# A nanobody against a helical face of FliS

The nanobody covers a helical surface of FliS, a flagellar secretion chaperone from Pseudomonadota. On this face, leucines and a tyrosine lie among acidic, basic and neutral polar side chains.

Target sequence: MNKDAMQAYHQAGISSANYANPHQLILMLMDGALERVAKAKGAILQKALAEKGKHLSNTIMIISGLNDCLDMDAGGELSKNLSELYDYMRRRLLQANLDNDPDALDEVASLLNEIRSAWVAIPRPVQEAHGKNMYRQVAQALAD

Starting nanobody: EVQLVESGGGLVQAGGSLRLSCVASGITLSDRFNAWYRQPPGNERDWVATIYKTFAFYADSVKGRFTVSRDNAKNTLYLQMNSLEPEDTATYYCWDYDADIWGQGTLVTVSS

Structure prediction before any mutation:
């Protein structure tokens, strides 16, 4: 988990200096993806296609890192559901890049914000117990 | 043949409610990504809501007022629209991502 998330974080150009635990690192990746989606939407509206491509490529890389951090064996169907949401987001980002489609970016931001909100809501003891319970709580919160 | 057919549109006063339906044939909607879009008169199509299994996601402009749902037994996607505003006037479309199929649309007109 930490190695995959740290690699994605580093490849996206995000500083790693102050991140000591997996919950915080994952939250920073989600924030980084949201920031880049917003910047990509702005770039589409300003017709700055090179900047759009850069931000969308970095967003896809961050979401791939988030997906790689899932534990499919321990999380079962809940981790599979999160993986399918991440896969969908990447496909919508690729479509938005090809079509300069700001509405697909709004959809991706909405999905990622809901996942982020559930991640933030994880109780501290579960965060400190590491791993699979965090993803179970996220999936249960999204089901509401 | 794969089809999506929307219904439930009409004229409603501001503050009112409508429920749109989208009946699917040729595909089973369960466990698929489905969405509602809308196209205001003279404008481009805007994303409204997406549903996947029990997960529902909304555009900021409709969050808290609209609810997307799916009845798997009836193979039907719904959009419950409450607190309607004139800005919600549009043709509403349902969409299936995997088949890349759109319905023909249902017109919603919200008068002041």
């Amino acid at each position: 988990m930490n190695k995959d998330a740290m690699q994605a974080y580093h490849q996206a150009g995000i500083s790693s200096a102050n991140y000591a635990n997996p919950h915080q690192l994952i939250l920073m990746l989600m924030d980084g993806a949201l920031e880049r989606v917003a910047k990509a939407k702005g770039a589409i509206l300003q017709k700055a296609l090179a900047e759009k491509g850069k931000h969308l490529s970095n967003t896809i890389m961050i979401i791939s890192g988030l997906n790689d951090c899932l534990d499919m064996d321990a999380g079962g169907e809940l981790s599979k559901n999160l993986s399918e949401l991440y896969d969908y987001m990447r496909r919508r980002l690729l479509q938005a890049n090809l079509d300069n489609d700001p509405d697909a970016l709004d959809e991706v931001a909405s999905l990622l914000n809901e996942i982020r909100s559930a991640w933030v809501a994880i109780p501290r003891p579960v965060q400190e117990a590491h791993g699979k319970n965090m993803y179970r709580q996220v999936a249960q919160a999204l089901a509401d | 043949e794969v089809q999506l057919v929307e219904s439930g549109g009409g004229l409603v006063q501001a503050g009112g409610s409508l429920r749109l339906s989208c009946v699917a044939s040729g595909i089973t909607l369960s466990d698929r990504f489905n969405a509602w879009y809308r196209q205001p008169p003279g404008n481009e199509r805007d994303w409204v809501a997406t549903i996947y299994k029990t997960f529902a996601f909304y555009a900021d402009s409709v969050k808290g007022r609209f609810t997307v749902s799916r009845d798997n037994a009836k193979n039907t996607l719904y959009l419950q629209m409450n607190s309607l505003e004139p800005e919600d006037t549009a043709t509403y479309y349902c969409w299936d991502y995997d088949a890349d199929i759109w319905g023909q649309g249902t017109l919603v007109t919200v008068s002041s």

All structures and effects here come from computational prediction, with nothing measured in the laboratory. Residues are numbered sequentially along each chain, not by an antibody scheme. Each step makes a swap in the reference, meaning the best design so far, and is judged against it.

## CDR2 and the target's glutamates

The first step is T50D, at a CDR2 threonine that hydrogen bonds to target E107. The predicted effect is strongly negative, and the variant cannot be placed reliably on FliS. Aspartate probably fails because it replaces a hydrogen bond donor with a negative charge facing another carboxylate.

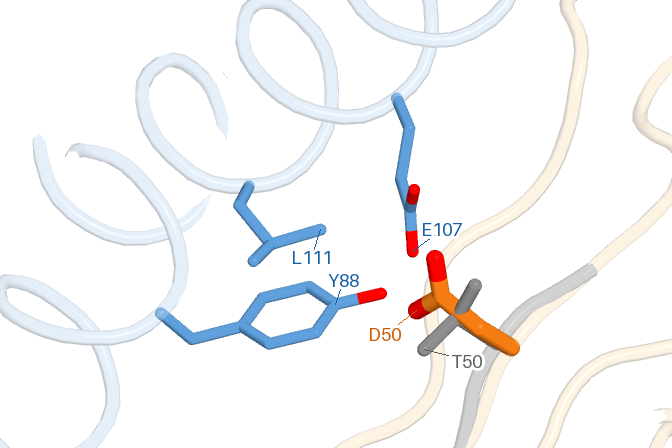
T50D laid onto the reference pose, with the old side chain in gray, the new one in orange, and target Y88, E107 and L111 in blue. Dashes in these pictures mark polar contacts in a single prediction; the text counts only contacts that most of the models share.

Y58H alters a CDR2 residue whose backbone hydrogen bonds to target S110. The modelled interface is essentially unchanged, and the starting design remains the reference. Histidine keeps the same bond, as might be expected of a contact made by the main chain.

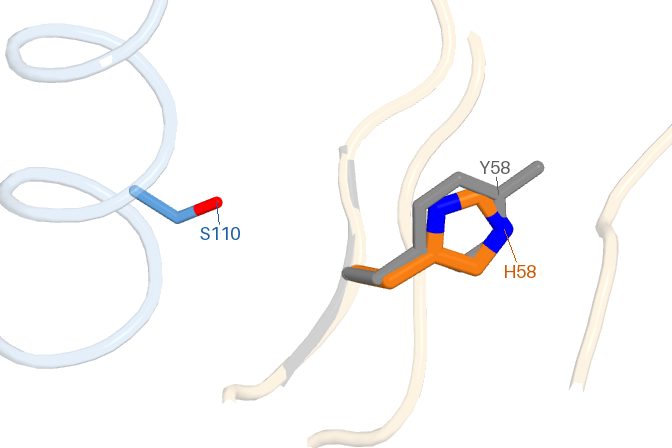
Y58H beside target S110.

In Y52L, the outgoing CDR2 tyrosine hydrogen bonds to target E84 and rests against both E84 and L85. The result is a large predicted loss, with no dependable binding geometry. Leucine is hydrophobic but may lack the reach and flat surface of the ring.

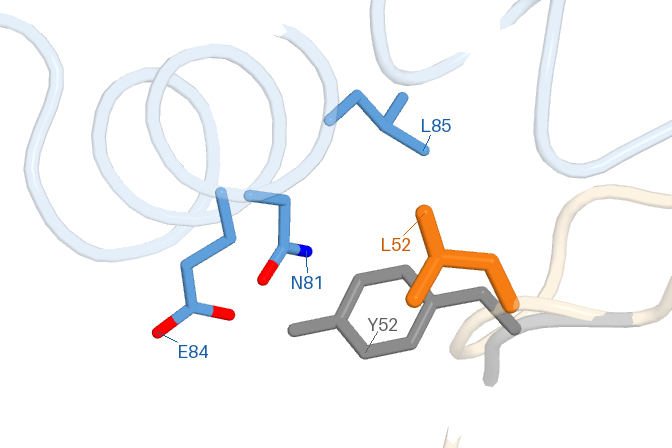
Y52L superimposed on the reference pose, near target N81, E84 and L85.

Y52V replaces the same tyrosine, the partner of target E84 and L85, with a short, branched side chain. This variant is predicted to bind much more weakly, and its placement is uncertain. Together with the leucine result, this suggests that hydrophobicity alone cannot stand in for tyrosine here.

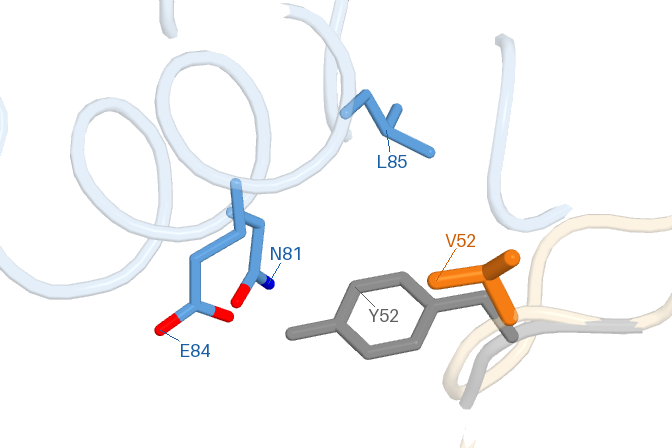
Y52V overlaid on the reference pose, with target N81, E84 and L85.

## Around target L85 and A143

T54I changes a CDR2 threonine lying against A143, near the target's C-terminus. The modelled interface deteriorates sharply, leaving no trustworthy arrangement of the two proteins. Isoleucine keeps the branching of threonine, so its greater bulk or the missing hydroxyl may be responsible.

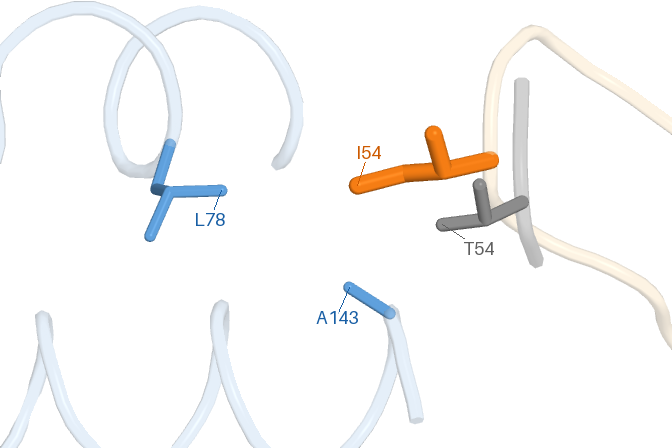
T54I with target L78 and A143.

In CDR1, F33R replaces a ring that contacts target L85 and Y88. A large predicted loss follows, and the nanobody has no well-defined position. A long, charged side chain is probably costly to accommodate against these largely nonpolar neighbours.

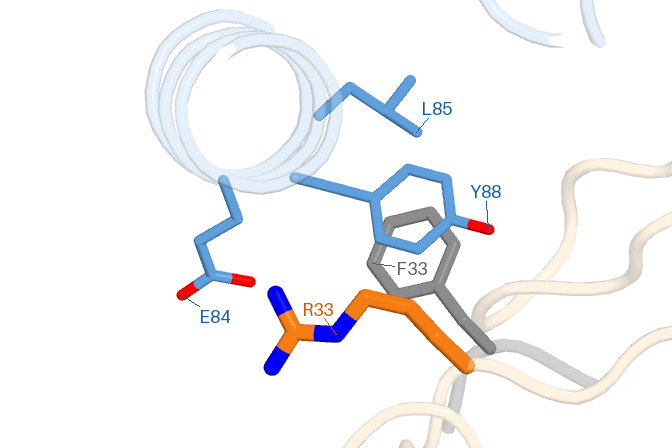
F33R near target E84, L85 and Y88.

F55I acts on a CDR2 phenylalanine that touches target N81, L85, L142 and A143. The predicted effect is positive, and this variant becomes the reference. Of those partners, isoleucine retains only L142 in this model, so added contact does not explain the gain. Its compact shape, branched at the beta carbon, may let the loop settle more comfortably.

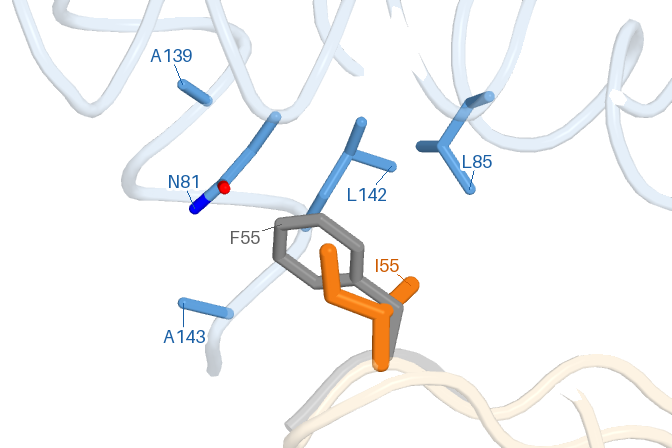
F55I among target N81, L85, L142 and A143.

With F55I in place, F57N removes a CDR2 ring that leans on target L111. Binding is predicted to be far weaker, and no reliable complex emerges. One plausible cause is the polar amide, which would be poorly satisfied beside a leucine.

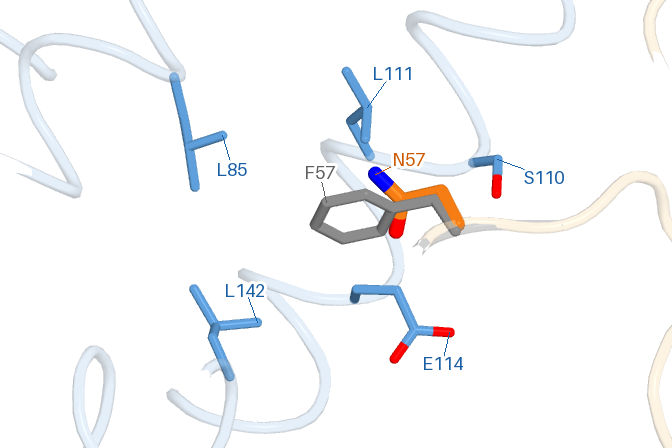
F57N laid onto the reference pose, with target L85, S110, L111 and E114.

T54S trims the methyl group from a binder threonine that now only grazes target L142 and A143. The predicted effect is strongly negative. Serine does form a hydrogen bond to the backbone of target A143, so the contacts leave the loss unexplained. Since isoleucine also fares badly, the loop may need threonine's particular combination of branching and a hydroxyl.

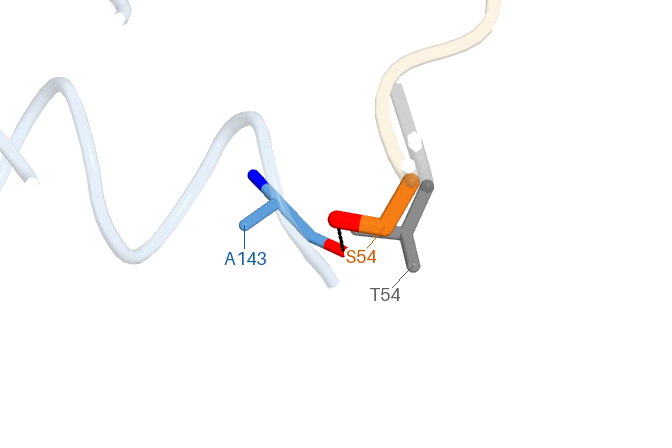
T54S next to target A143.

## Around target E107 and Y88

T50R puts a positive charge in place of the binder threonine bonded to target E107. The modelled interface deteriorates severely, and the binding geometry becomes uncertain. Arginine complements glutamate in charge but is probably too large for the site. With both charges disfavored, a small, neutral donor appears to suit this position.

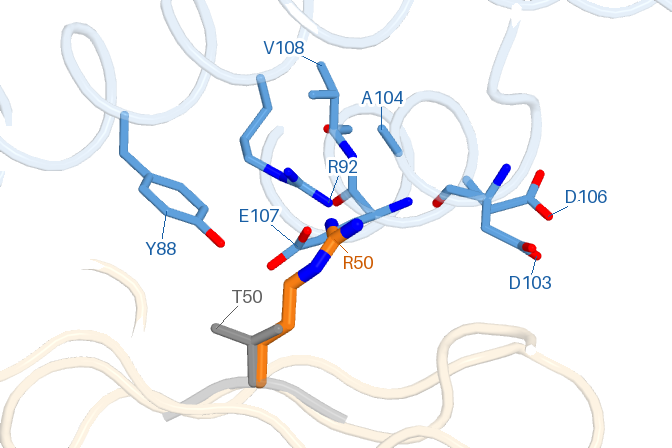
T50R superimposed on the reference pose, near target Y88, R92, D103, D106 and E107.

F33P exchanges the CDR1 phenylalanine, still against target L85 and Y88, for proline. The variant is predicted to bind more tightly, making F33P+F55I the reference. Proline keeps the contact with target Y88 and gives up L85. Nearby, binder Y52 shifts its packing from target E84 to Y88, while binder K53 gains packing against E84 and loses its hydrogen bond to target N81. A compact, nonpolar proline may stiffen the loop or make room for the neighbouring tyrosine.

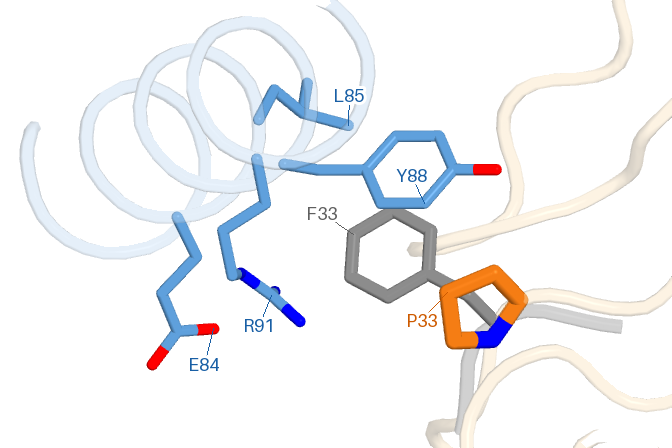
F33P with target E84, L85, Y88 and R91.

Y52E replaces the binder tyrosine that now lies against target L85 and Y88. The predicted loss is large, with no credible placement of the nanobody. Glutamate removes the ring and would bring a negative charge near target E84. All three replacements at this position are consistent with a need for a broad aromatic surface.

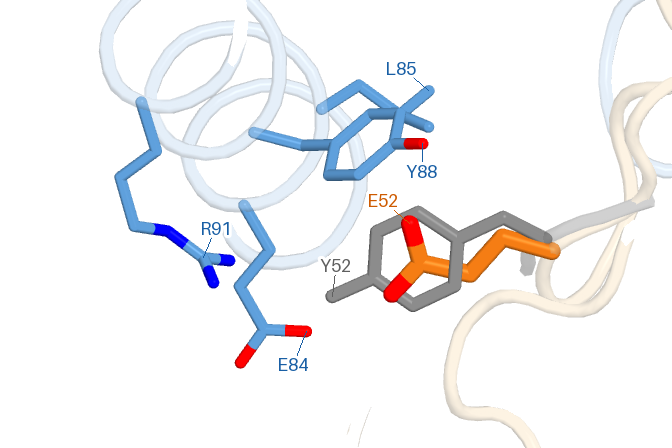
Y52E overlaid on the reference pose, with target E84, L85, Y88 and R91.

## CDR2 beside the leucine cluster

I55L moves the branch point of a binder side chain that, in the current reference, meets target L85, L111 and L142. The modelled interface deteriorates markedly, and the complex is no longer well defined. Because the two residues are isomers, the difference probably lies in shape or backbone preference.

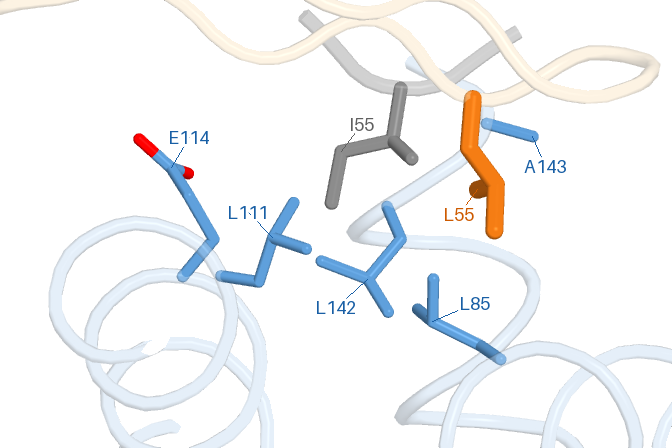
I55L among target L85, L111, E114 and L142.

A56G removes the methyl group of a CDR2 alanine that makes only glancing contact with target E114. The predicted effect is strongly negative, and the model offers no reliable docking arrangement. So marginal a contact hardly accounts for this. Glycine may instead loosen the backbone that positions binder I55.

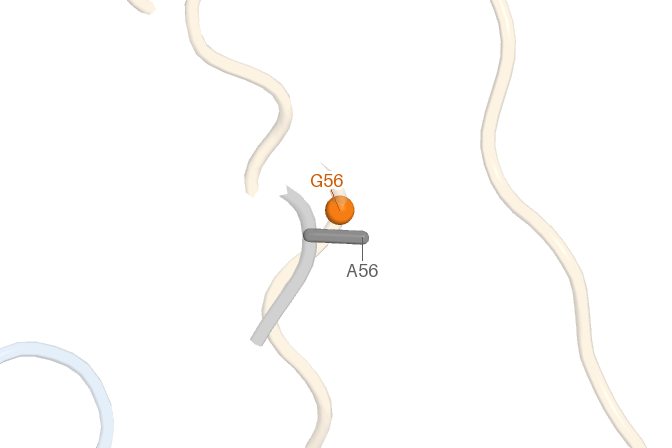
A56G, with no target residue near enough to be drawn.

## CDR3 and the target's arginines

Y97W enlarges a CDR3 ring that sits against target Y88, R91 and R92. This design is predicted to bind far more weakly, and its position on FliS is unresolved. Aromatic rings often pair well with arginine, but the wider indole may not fit the space that tyrosine occupies.

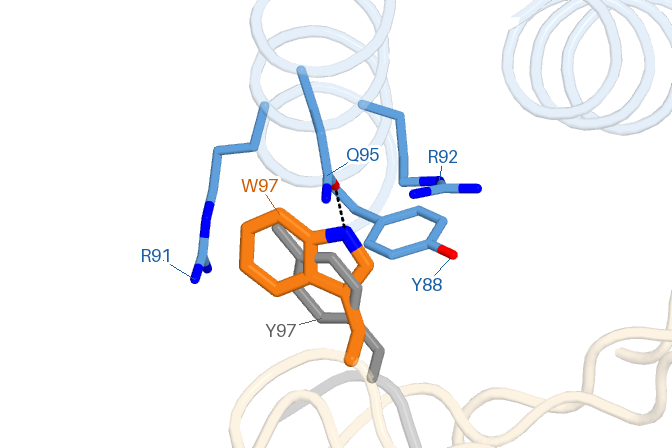
Y97W beside target Y88, R91, R92 and Q95.

## The surface around target L111

I55M places an unbranched chain where the binder's isoleucine contacts target L85, L111 and L142. The outcome is a large predicted loss, without a dependable model of the complex. Phenylalanine, leucine and methionine all fare worse than isoleucine, which suggests that beta branching matters here in addition to nonpolar character.

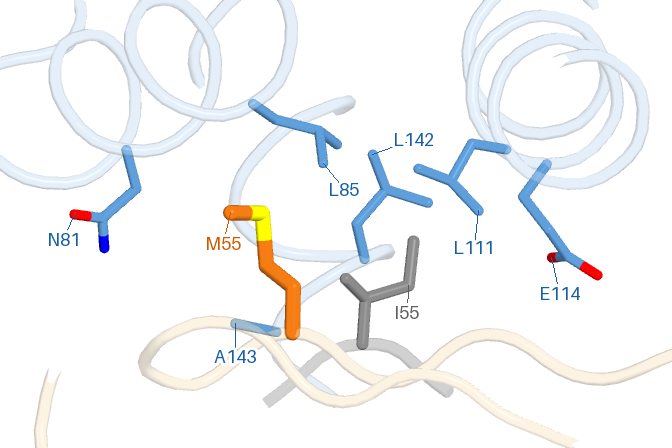
I55M with target L85, L111, E114 and L142.

F57G removes the CDR2 side chain that now rests on target E107, S110 and L111. The modelled interface improves, and the swap joins the reference. Glycine only brushes S110 and L111. Elsewhere, binder Y52 regains its packing against target E84, and binder K53 again touches and hydrogen bonds to target N81. In exchange, binder W47 loses contact with target S110, and binder K63 loses its salt bridge to target E114. Removing the ring may let the nanobody reseat itself, without the polar group that asparagine would press against the leucine.

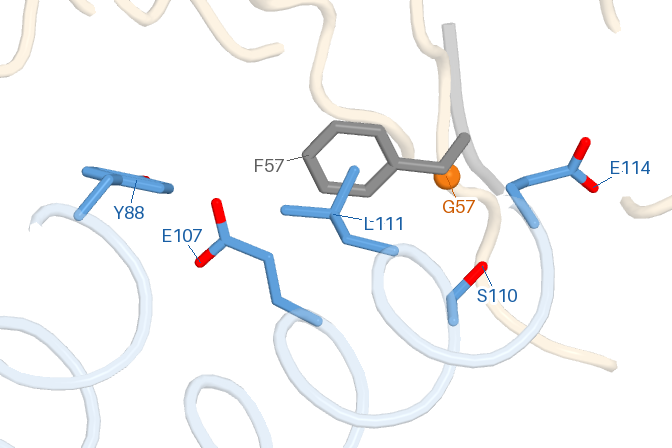
F57G near target Y88, E107, S110, L111 and E114.

## The interface as a whole

The best design is F33P+F55I+F57G, which is predicted to bind much more tightly than the starting nanobody.

Final sequence: EVQLVESGGGLVQAGGSLRLSCVASGITLSDRPNAWYRQPPGNERDWVATIYKTIAGYADSVKGRFTVSRDNAKNTLYLQMNSLEPEDTATYYCWDYDADIWGQGTLVTVSS

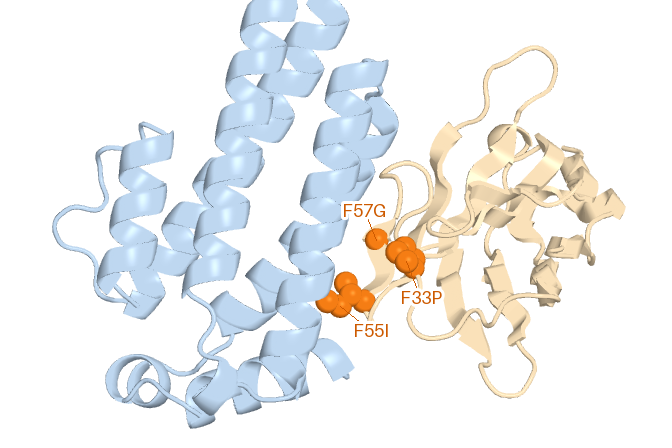
The whole final complex, with the target in pale blue, the binder in pale orange, and side chains that differ from the start as orange spheres.

The predictions favor a binder that meets the nonpolar parts of this FliS face with precisely shaped side chains. At binder position 55 they favor isoleucine, which in the final model lies against target L85, E114, I115 and L142. Tyrosine is preferred at position 52, across target E84, L85 and Y88, and at position 97, against target Y88, R91 and R92. Less bulk is favored at positions 33 and 57, specifically proline beside target Y88 and glycine over target L111.

Among the polar positions, the models favor threonine at binder position 50, bonded to target E107, and also at 54, with alanine kept at 56. The latter two probably support the shape of CDR2. Position 58 reaches target S110 through its backbone and accepts tyrosine or histidine. Binder K53 forms a salt bridge with target E84, binder Y37 and W95 engage target R92, and binder W47 covers target D103, D106 and E107, although no swap tests these contacts.

The predictions argue against charged residues at binder positions 33 and 50, losing the ring at 52, asparagine at 57 and a larger ring at 97. They also warn against trusting chemical similarity, since T54S, I55L and A56G each look mild and each bring a large predicted loss.